Fitting a minibinder to a resolvase-like protein

The surface that the binder covers on its target, a resolvase-like protein from Streptomycetaceae, consists of an exposed strand with helices and loops around it. The strand offers backbone groups for hydrogen bonding and hydrophobic side chains for packing, and nearby lie several arginines and a tryptophan. Nothing here has been assayed: all structures and effects on binding are computed predictions.

Target sequence: MPKNSTAIYLRCYPEDRWEMMSHRHALEGLADRCGLARPILYLDNGTRSTERAPRLEHLLADIAAGWVDTVLIPGTWVFALCPAAARTTAARIRTTGAHLIEMTSPRATLQAA

Starting binder, 65 residues: SEKELQEVIGLLKAKVKEVGVEKVTAELLNEVIEKAVESGKDAEEIASDAFHAVTEEVRKERAAQ

In silico complex, binder last:
Amino acid sequence: MPKNSTAIYLRCYPEDRWEMMSHRHALEGLADRCGLARPILYLDNGTRSTERAPRLEHLLADIAAGWVDTVLIPGTWVFALCPAAARTTAARIRTTGAHLIEMTSPRATLQAA
Amino acid sequence: SEKELQEVIGLLKAKVKEVGVEKVTAELLNEVIEKAVESGKDAEEIASDAFHAVTEEVRKERAAQ
């Protein structure tokens, strides 16, 4: 099992490459500061809330397969428009044993390993 | 751009070793890489797209067992 595969998941709707790249770069920096492996990007840019999110589905499958053990996101809102659905997805990820790390203040995230 | 492509190849090789690659063809990987390059993706995006192609093929193989 590849123990150090780290994922970044981002979703933007409407499509917004500026916002997506801004969040990506912040999370890449977080991963580096925490000593995590170079992240694999799972990006759903422009995916509507009424459509399947193909990279999210792929991420969840890779986690279930044991290939991704750490997931970096700016907040759980990336998973779904509905907050309850977003929290359900976050809980599913944590239940697998994977680490789900939300972007927070630098003090809180610097201790993550 | 040749330097960027070599970096992508290196990143891909490292990631593919982590998941086992014997079921993924060079033709599939080349097509994924070419499409990502044509879309203007950077090296990390290209490596990630290639990783997704690998993991999807491995999962398909496992599901067929």

The binder meets this surface with its first and third helices. Each trial makes one mutation in the baseline, the best design so far. Target residues are always identified as such, and all others belong to the binder.

Trial 1 makes Glu18→Asn in the first helix, where the glutamate hydrogen-bonds to target Ser5. The resulting complex is predicted to be tighter than the starting one. Asparagine keeps the bond with a shorter, uncharged side chain, so the contact seems not to need a charge, although it does not explain the gain. Asn18 joins the baseline.

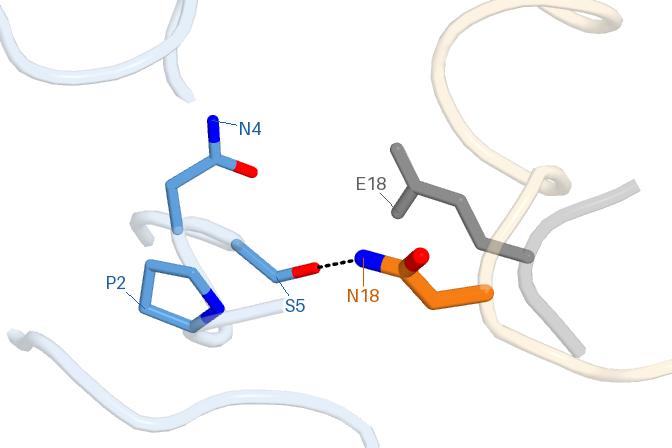
Glu18→Asn beside target Pro2, Asn4 and Ser5, with the old side chain gray, the new one orange and the target's residues blue. In every panel, a dashed line is a polar contact in that particular model; a bond that most other predictions lack is treated as absent in the text.

Trial 2 makes Lys15→His in the same helix. The lysine rests on target Ile40 and hydrogen-bonds to the backbone of target Pro39. The computed verdict is that the mutation destabilizes binding. Histidine keeps the packing but loses the hydrogen bond, probably for lack of reach, and a new contact between Glu44 and target Leu41 does not compensate.

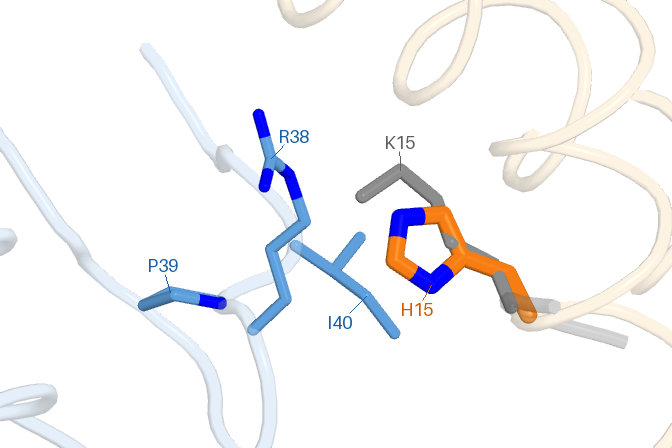
Lys15→His with target Arg38, Pro39 and Ile40.

For trial 3, consider Lys41→Pro, at a loop position with no lasting contact to the target. Relative to the baseline, predicted affinity falls sharply, and the binder can no longer be placed reliably. Proline restricts the backbone, so it may distort the loop leading into the third helix.

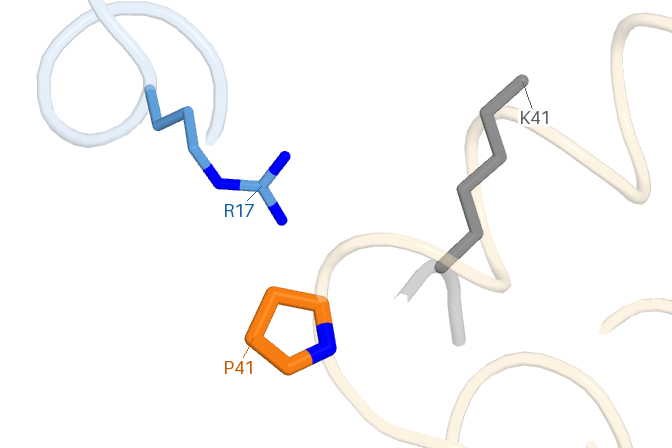
Lys41→Pro with target Arg17.

Trial 4 makes Glu44→Val in the third helix, where the glutamate lies against target Arg38 and forms a salt bridge with it. Bearing this substitution, the binder is expected to bind less strongly. Valine touches target Arg24 and Leu41 instead, and Lys15 loses its bond to target Pro39. The new packing appears to be a poor exchange for the charge pair.

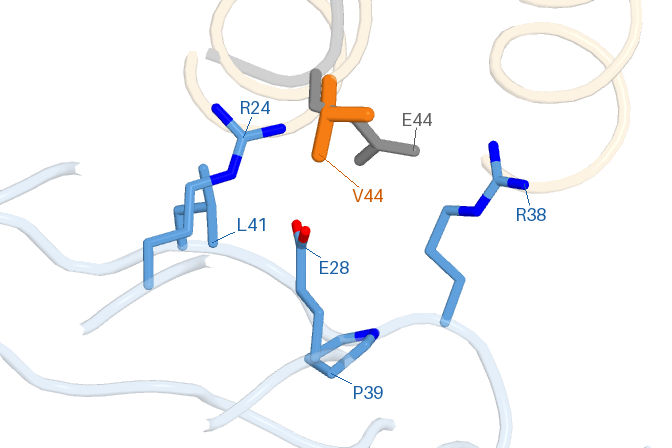
Glu44→Val with target Arg24, Arg38, Pro39 and Leu41.

Trial 5 makes His52→Ala in the middle of the third helix. The histidine hydrogen-bonds to the backbone of target Leu41 and nestles against target Tyr42, Arg55 and His58. In brief, the prediction is much worse. No dependable binding arrangement emerges, presumably because a methyl group can neither bond to the strand nor fill the space between it and the neighboring target helix.

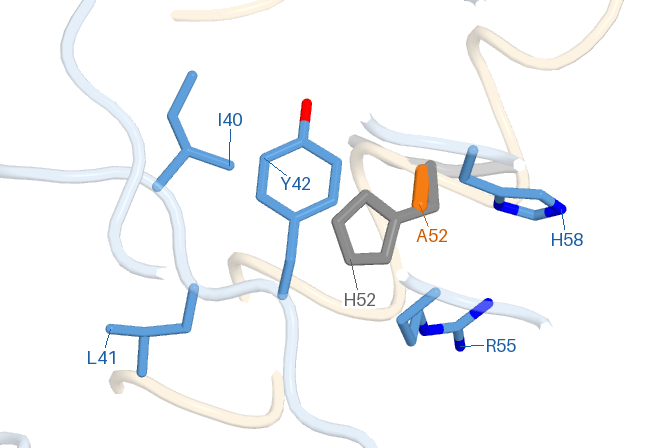
His52→Ala overlaid on the baseline complex, with target Leu41, Tyr42, Arg55 and His58.

Trial 6 makes Phe51→Tyr, adding a hydroxyl to a third-helix ring that rests on target Ile40. The modelled complex is about as tight as before. Tyrosine preserves the contact, which suggests that the ring does the work and the hydroxyl is tolerated in this setting. The baseline keeps Phe51.

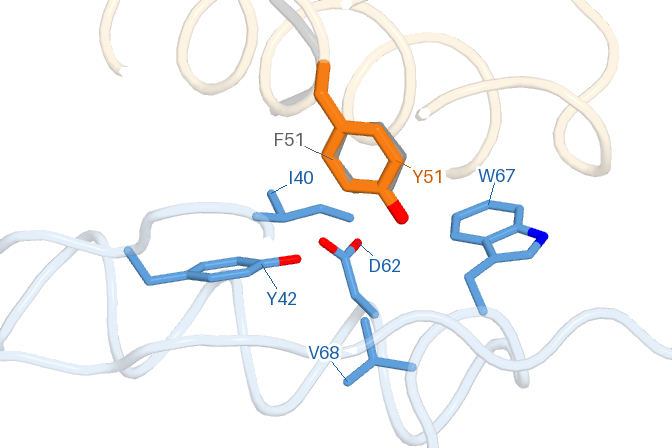
Phe51→Tyr with target Ile40, Tyr42, Asp62 and Trp67.

Trial 7 makes Leu11→Glu in the first helix, where the leucine leans on target Arg38. This variant is predicted to be destabilizing for binding. Glutamate keeps the contact and even adds a salt bridge, while the Lys15 hydrogen bond moves from the backbone of target Pro39 to that of target Arg38. That shift, or the loss of hydrophobic surface, may cost more than the charge pair returns.

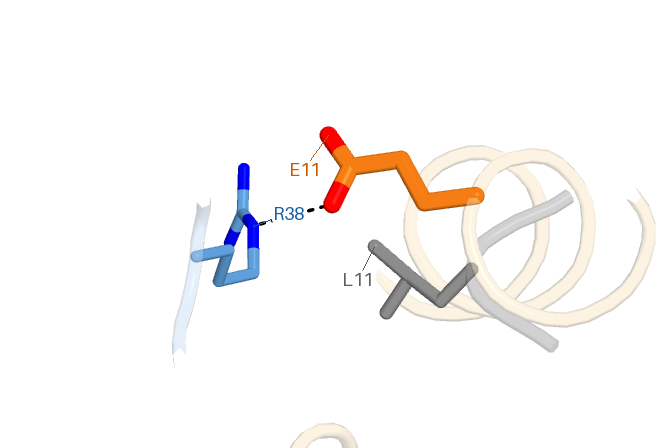
Leu11→Glu with target Arg38, the earlier binder overlaid on the new complex.

For trial 8, consider Thr55→Glu in the third helix. The threonine hydrogen-bonds to target Asp62 and fits against both it and target Trp67. Computed affinity is greatly lowered, and the binder finds no well-defined position. A likely cause is that a longer side chain crowds this site, here also bringing a negative charge up to the aspartate.

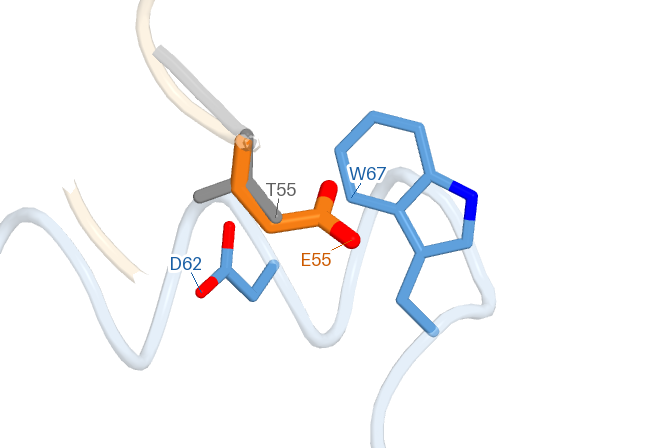
Thr55→Glu overlaid on the baseline complex, with target Asp62 and Trp67.

Trial 9 makes Phe51→Met, exchanging the ring on target Ile40 for a flexible chain. With this substitution, the binder is predicted to bind far less strongly, and its placement becomes uncertain. Hydrophobic character alone seems insufficient, and the site may need a flat, rigid ring.

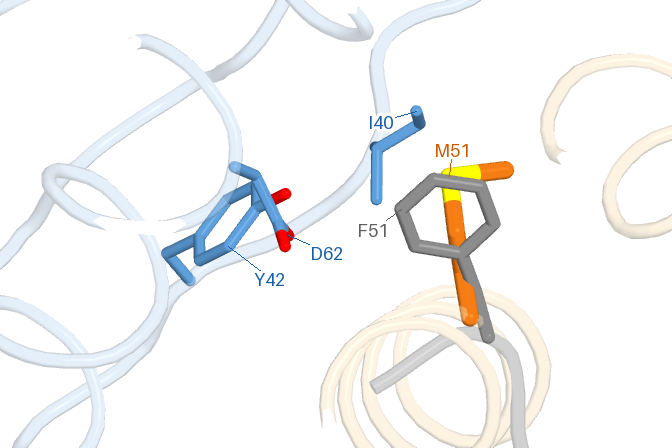
Phe51→Met overlaid on the baseline complex, with target Ile40, Tyr42 and Asp62.

Trial 10 makes Phe51→Trp, enlarging the ring that meets target Ile40. In a word, the prediction is worse. Tryptophan retains that contact, reaches target Trp67 and hydrogen-bonds to target Tyr42 and Asp62. These added contacts do not explain the decline, though the larger ring may fit only with some strain.

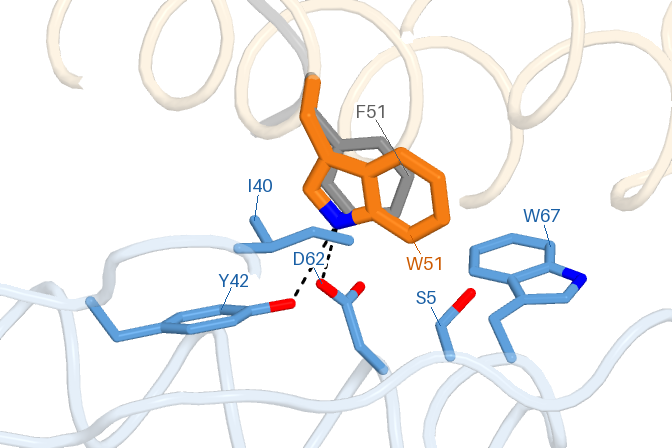
Phe51→Trp with target Ile40, Tyr42, Asp62 and Trp67.

Trial 11 makes Arg59→Tyr late in the third helix. The arginine lies across target Ala61 and Trp67 and forms a salt bridge with target Asp62. The complex is expected to be much looser. The binder docks differently, with the tyrosine against target Trp18, suggesting that arginine's combination of reach and charge helps to hold the original orientation.

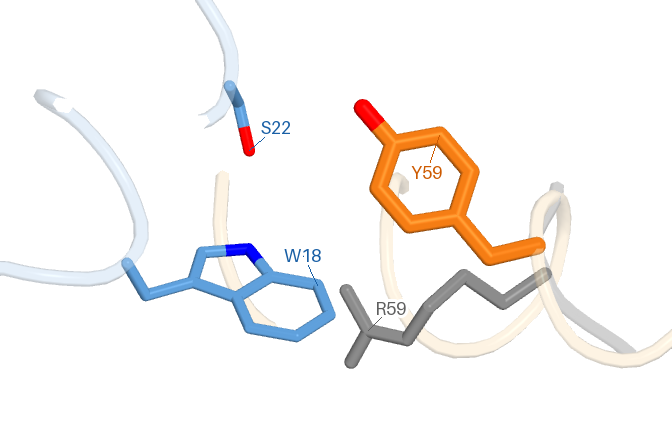
Arg59→Tyr with target Trp18 and Ser22, the earlier binder overlaid on the new complex.

Trial 12 makes Thr55→Arg, placing a positive charge where threonine touches target Asp62 and Trp67. The computed verdict is strongly destabilizing, with no trustworthy bound arrangement. Since glutamate and arginine both fare badly, the likelier problem is their length, or the loss of threonine's hydroxyl, rather than the sign of the charge.

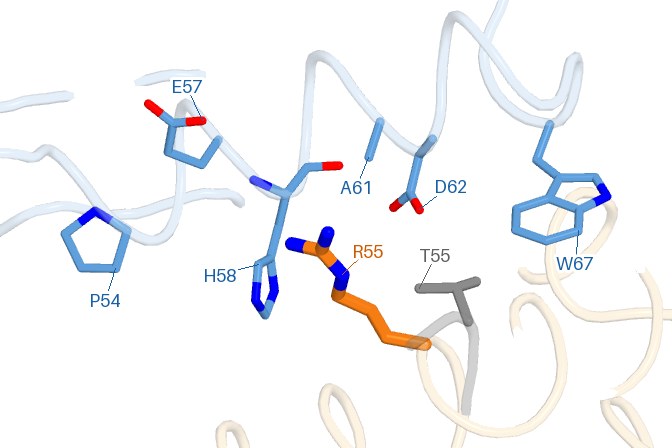
Thr55→Arg overlaid on the baseline complex, with target His58, Ala61, Asp62 and Trp67.

For trial 13, consider Val19→Ala at the end of the first helix, where valine contacts target Trp67. Predicted affinity is raised. Alanine still touches the tryptophan, Val21 now joins it, and the backbone of Asn18 hydrogen-bonds to the backbone of target Asn4. The smaller side chain probably lets this whole segment settle closer. Ala19 joins Asn18 in the baseline.

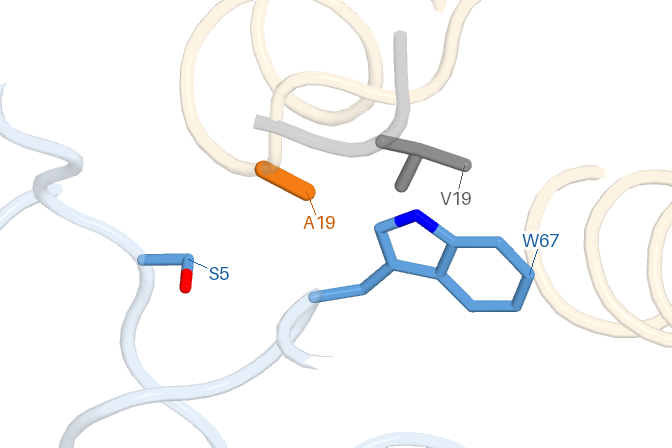
Val19→Ala with target Ser5 and Trp67, the earlier binder overlaid on the new complex.

Trial 14 makes Gly20→Ile in the adjoining loop, where glycine only grazes target Trp67. Bearing isoleucine, the binder is modelled as binding far less strongly. The new residue finds no stable partner, Ala19 and Val21 leave the tryptophan, and Asn18 loses its backbone bond. Glycine may permit a turn that a branched residue cannot adopt.

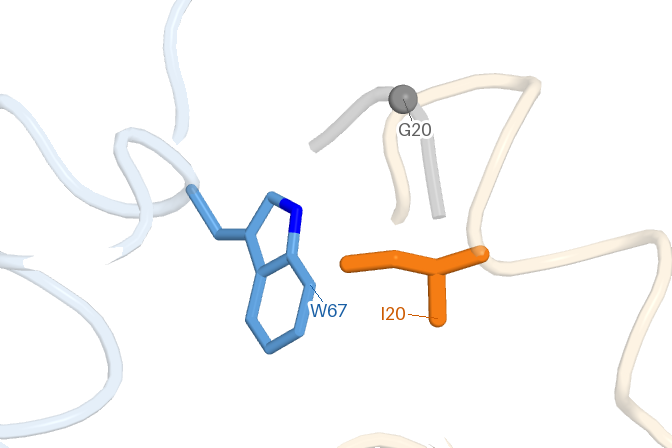
Gly20→Ile with target Trp67, the earlier binder overlaid on the new complex.

Trial 15 makes Phe51→Leu, replacing the ring against target Ile40 with a branched aliphatic group. Put briefly, the prediction is far worse. As with methionine, no convincing docking geometry remains, which strengthens the inference that this position needs an aromatic ring.

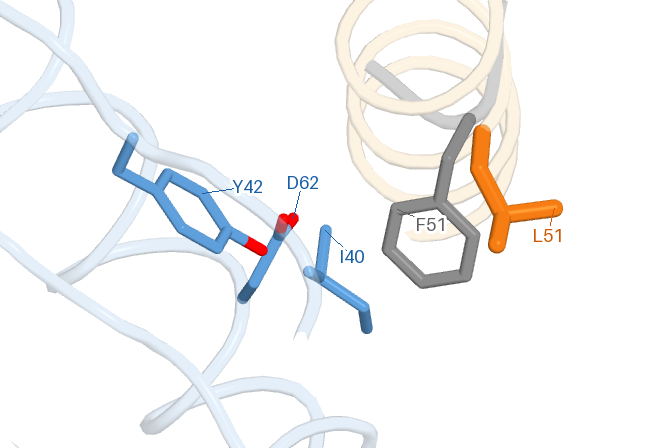
Phe51→Leu overlaid on the baseline complex, with target Ile40, Tyr42 and Asp62.

Trial 16 makes Glu44→Trp at the position paired with target Arg38. The predicted complex is much looser than the baseline's. Tryptophan spreads over target Arg38, Ile40 and Leu41 and bonds to the backbone of target Pro39, while Phe51 and Val58 pick up target Pro2 and Met1, respectively. However, the salt bridge is gone, as with valine, and Leu11 and Lys15 lose their hold on this stretch. The bulky ring seems to displace the first helix.

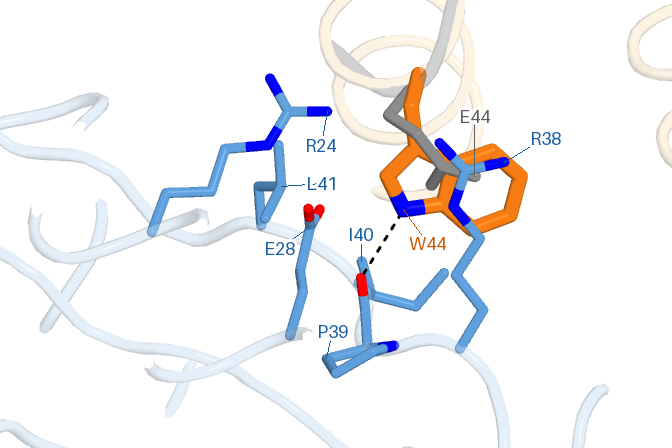
Glu44→Trp with target Arg38, Pro39, Ile40 and Leu41.

Trial 17 makes Ala14→Glu at a first-helix position that has no persistent contact with the target. The computed verdict is stabilizing for binding. Glutamate reaches target Arg38 and forms a salt bridge. Unlike Leu11→Glu, this adds a charge pair without disturbing existing contacts, which may account for the difference. Glu14 enters the baseline.

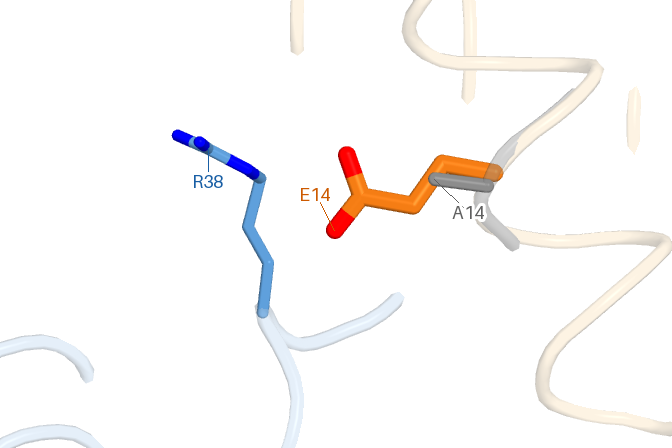
Ala14→Glu with target Arg38.

For trial 18, consider Phe51→Tyr again, altering the ring on target Ile40 in a baseline that now includes Ala19 and Glu14. Predicted affinity is greatly lowered. Tyrosine still meets the isoleucine, but the backbone bond between Asn18 and target Asn4 disappears. That bond had not yet formed in trial 6, so the hydroxyl may conflict with the newer fit of the first helix. Tolerance in one background does not guarantee tolerance in another.

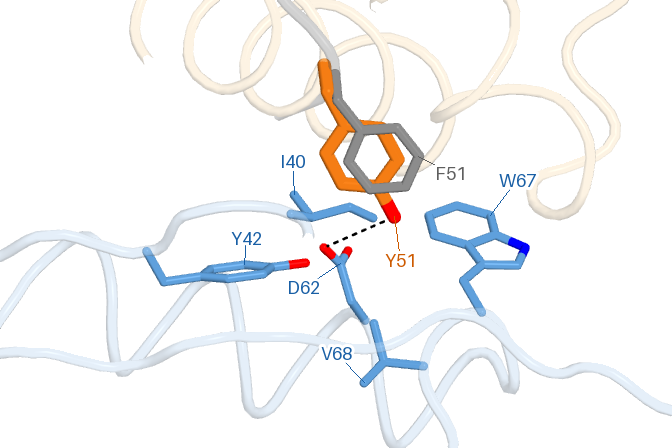
Phe51→Tyr with target Ile40, Tyr42, Asp62, Trp67 and Val68.

Trial 19 repeats Phe51→Met in this same baseline, removing the ring from target Ile40. Bearing methionine, the binder is expected to bind much less strongly. Its position on the target is again unresolved, so the accepted mutations apparently cannot make up for the missing ring.

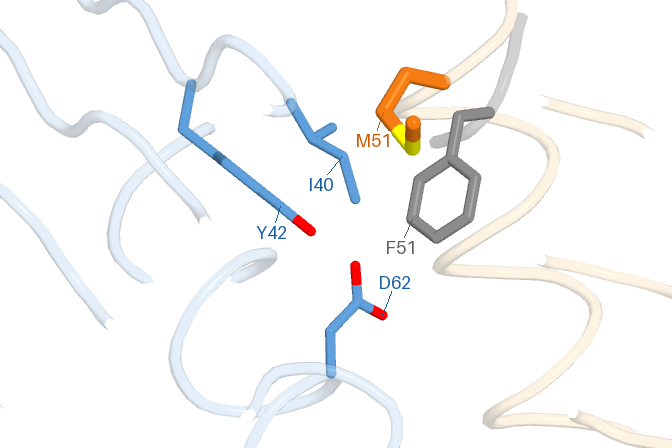
Phe51→Met overlaid on the baseline complex, with target Ile40, Tyr42 and Asp62.

The best design overall carries Ala14→Glu, Glu18→Asn and Val19→Ala. It is predicted to bind far better than the starting design, and its interface is modelled with confidence.

Final binder: SEKELQEVIGLLKEKVKNAGVEKVTAELLNEVIEKAVESGKDAEEIASDAFHAVTEEVRKERAAQ

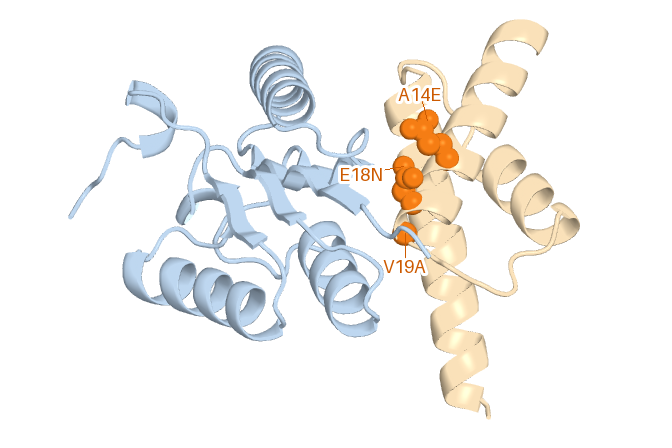
The final complex, with the target pale blue, the binder pale orange and the side chains that differ from the start as orange spheres.

For this target, the predictions favor a third helix with phenylalanine at position 51 against target Ile40, histidine at 52 bonded to the exposed strand, and a compact threonine at 55 and an arginine at 59 beside target Asp62 and Trp67. They also favor acidic partners for the target's arginines. Glu14 and Glu44 share target Arg38, while Asp42, Glu45 and Asp49, which no trial tests, pair with target Arg24, Arg17 and Arg55, respectively. In the first helix, the preferred residues are a hydrophobic leucine at 11, a long lysine at 15, asparagine at 18 and a small alanine at 19.

The predictions argue against replacing the loop residues Gly20 with a bulky side chain or Lys41 with proline, against long charged residues at 55, against enlarging or removing the ring at 51, and against giving up the salt bridges at 44 and 59. They favor new contacts where these leave the existing fit intact.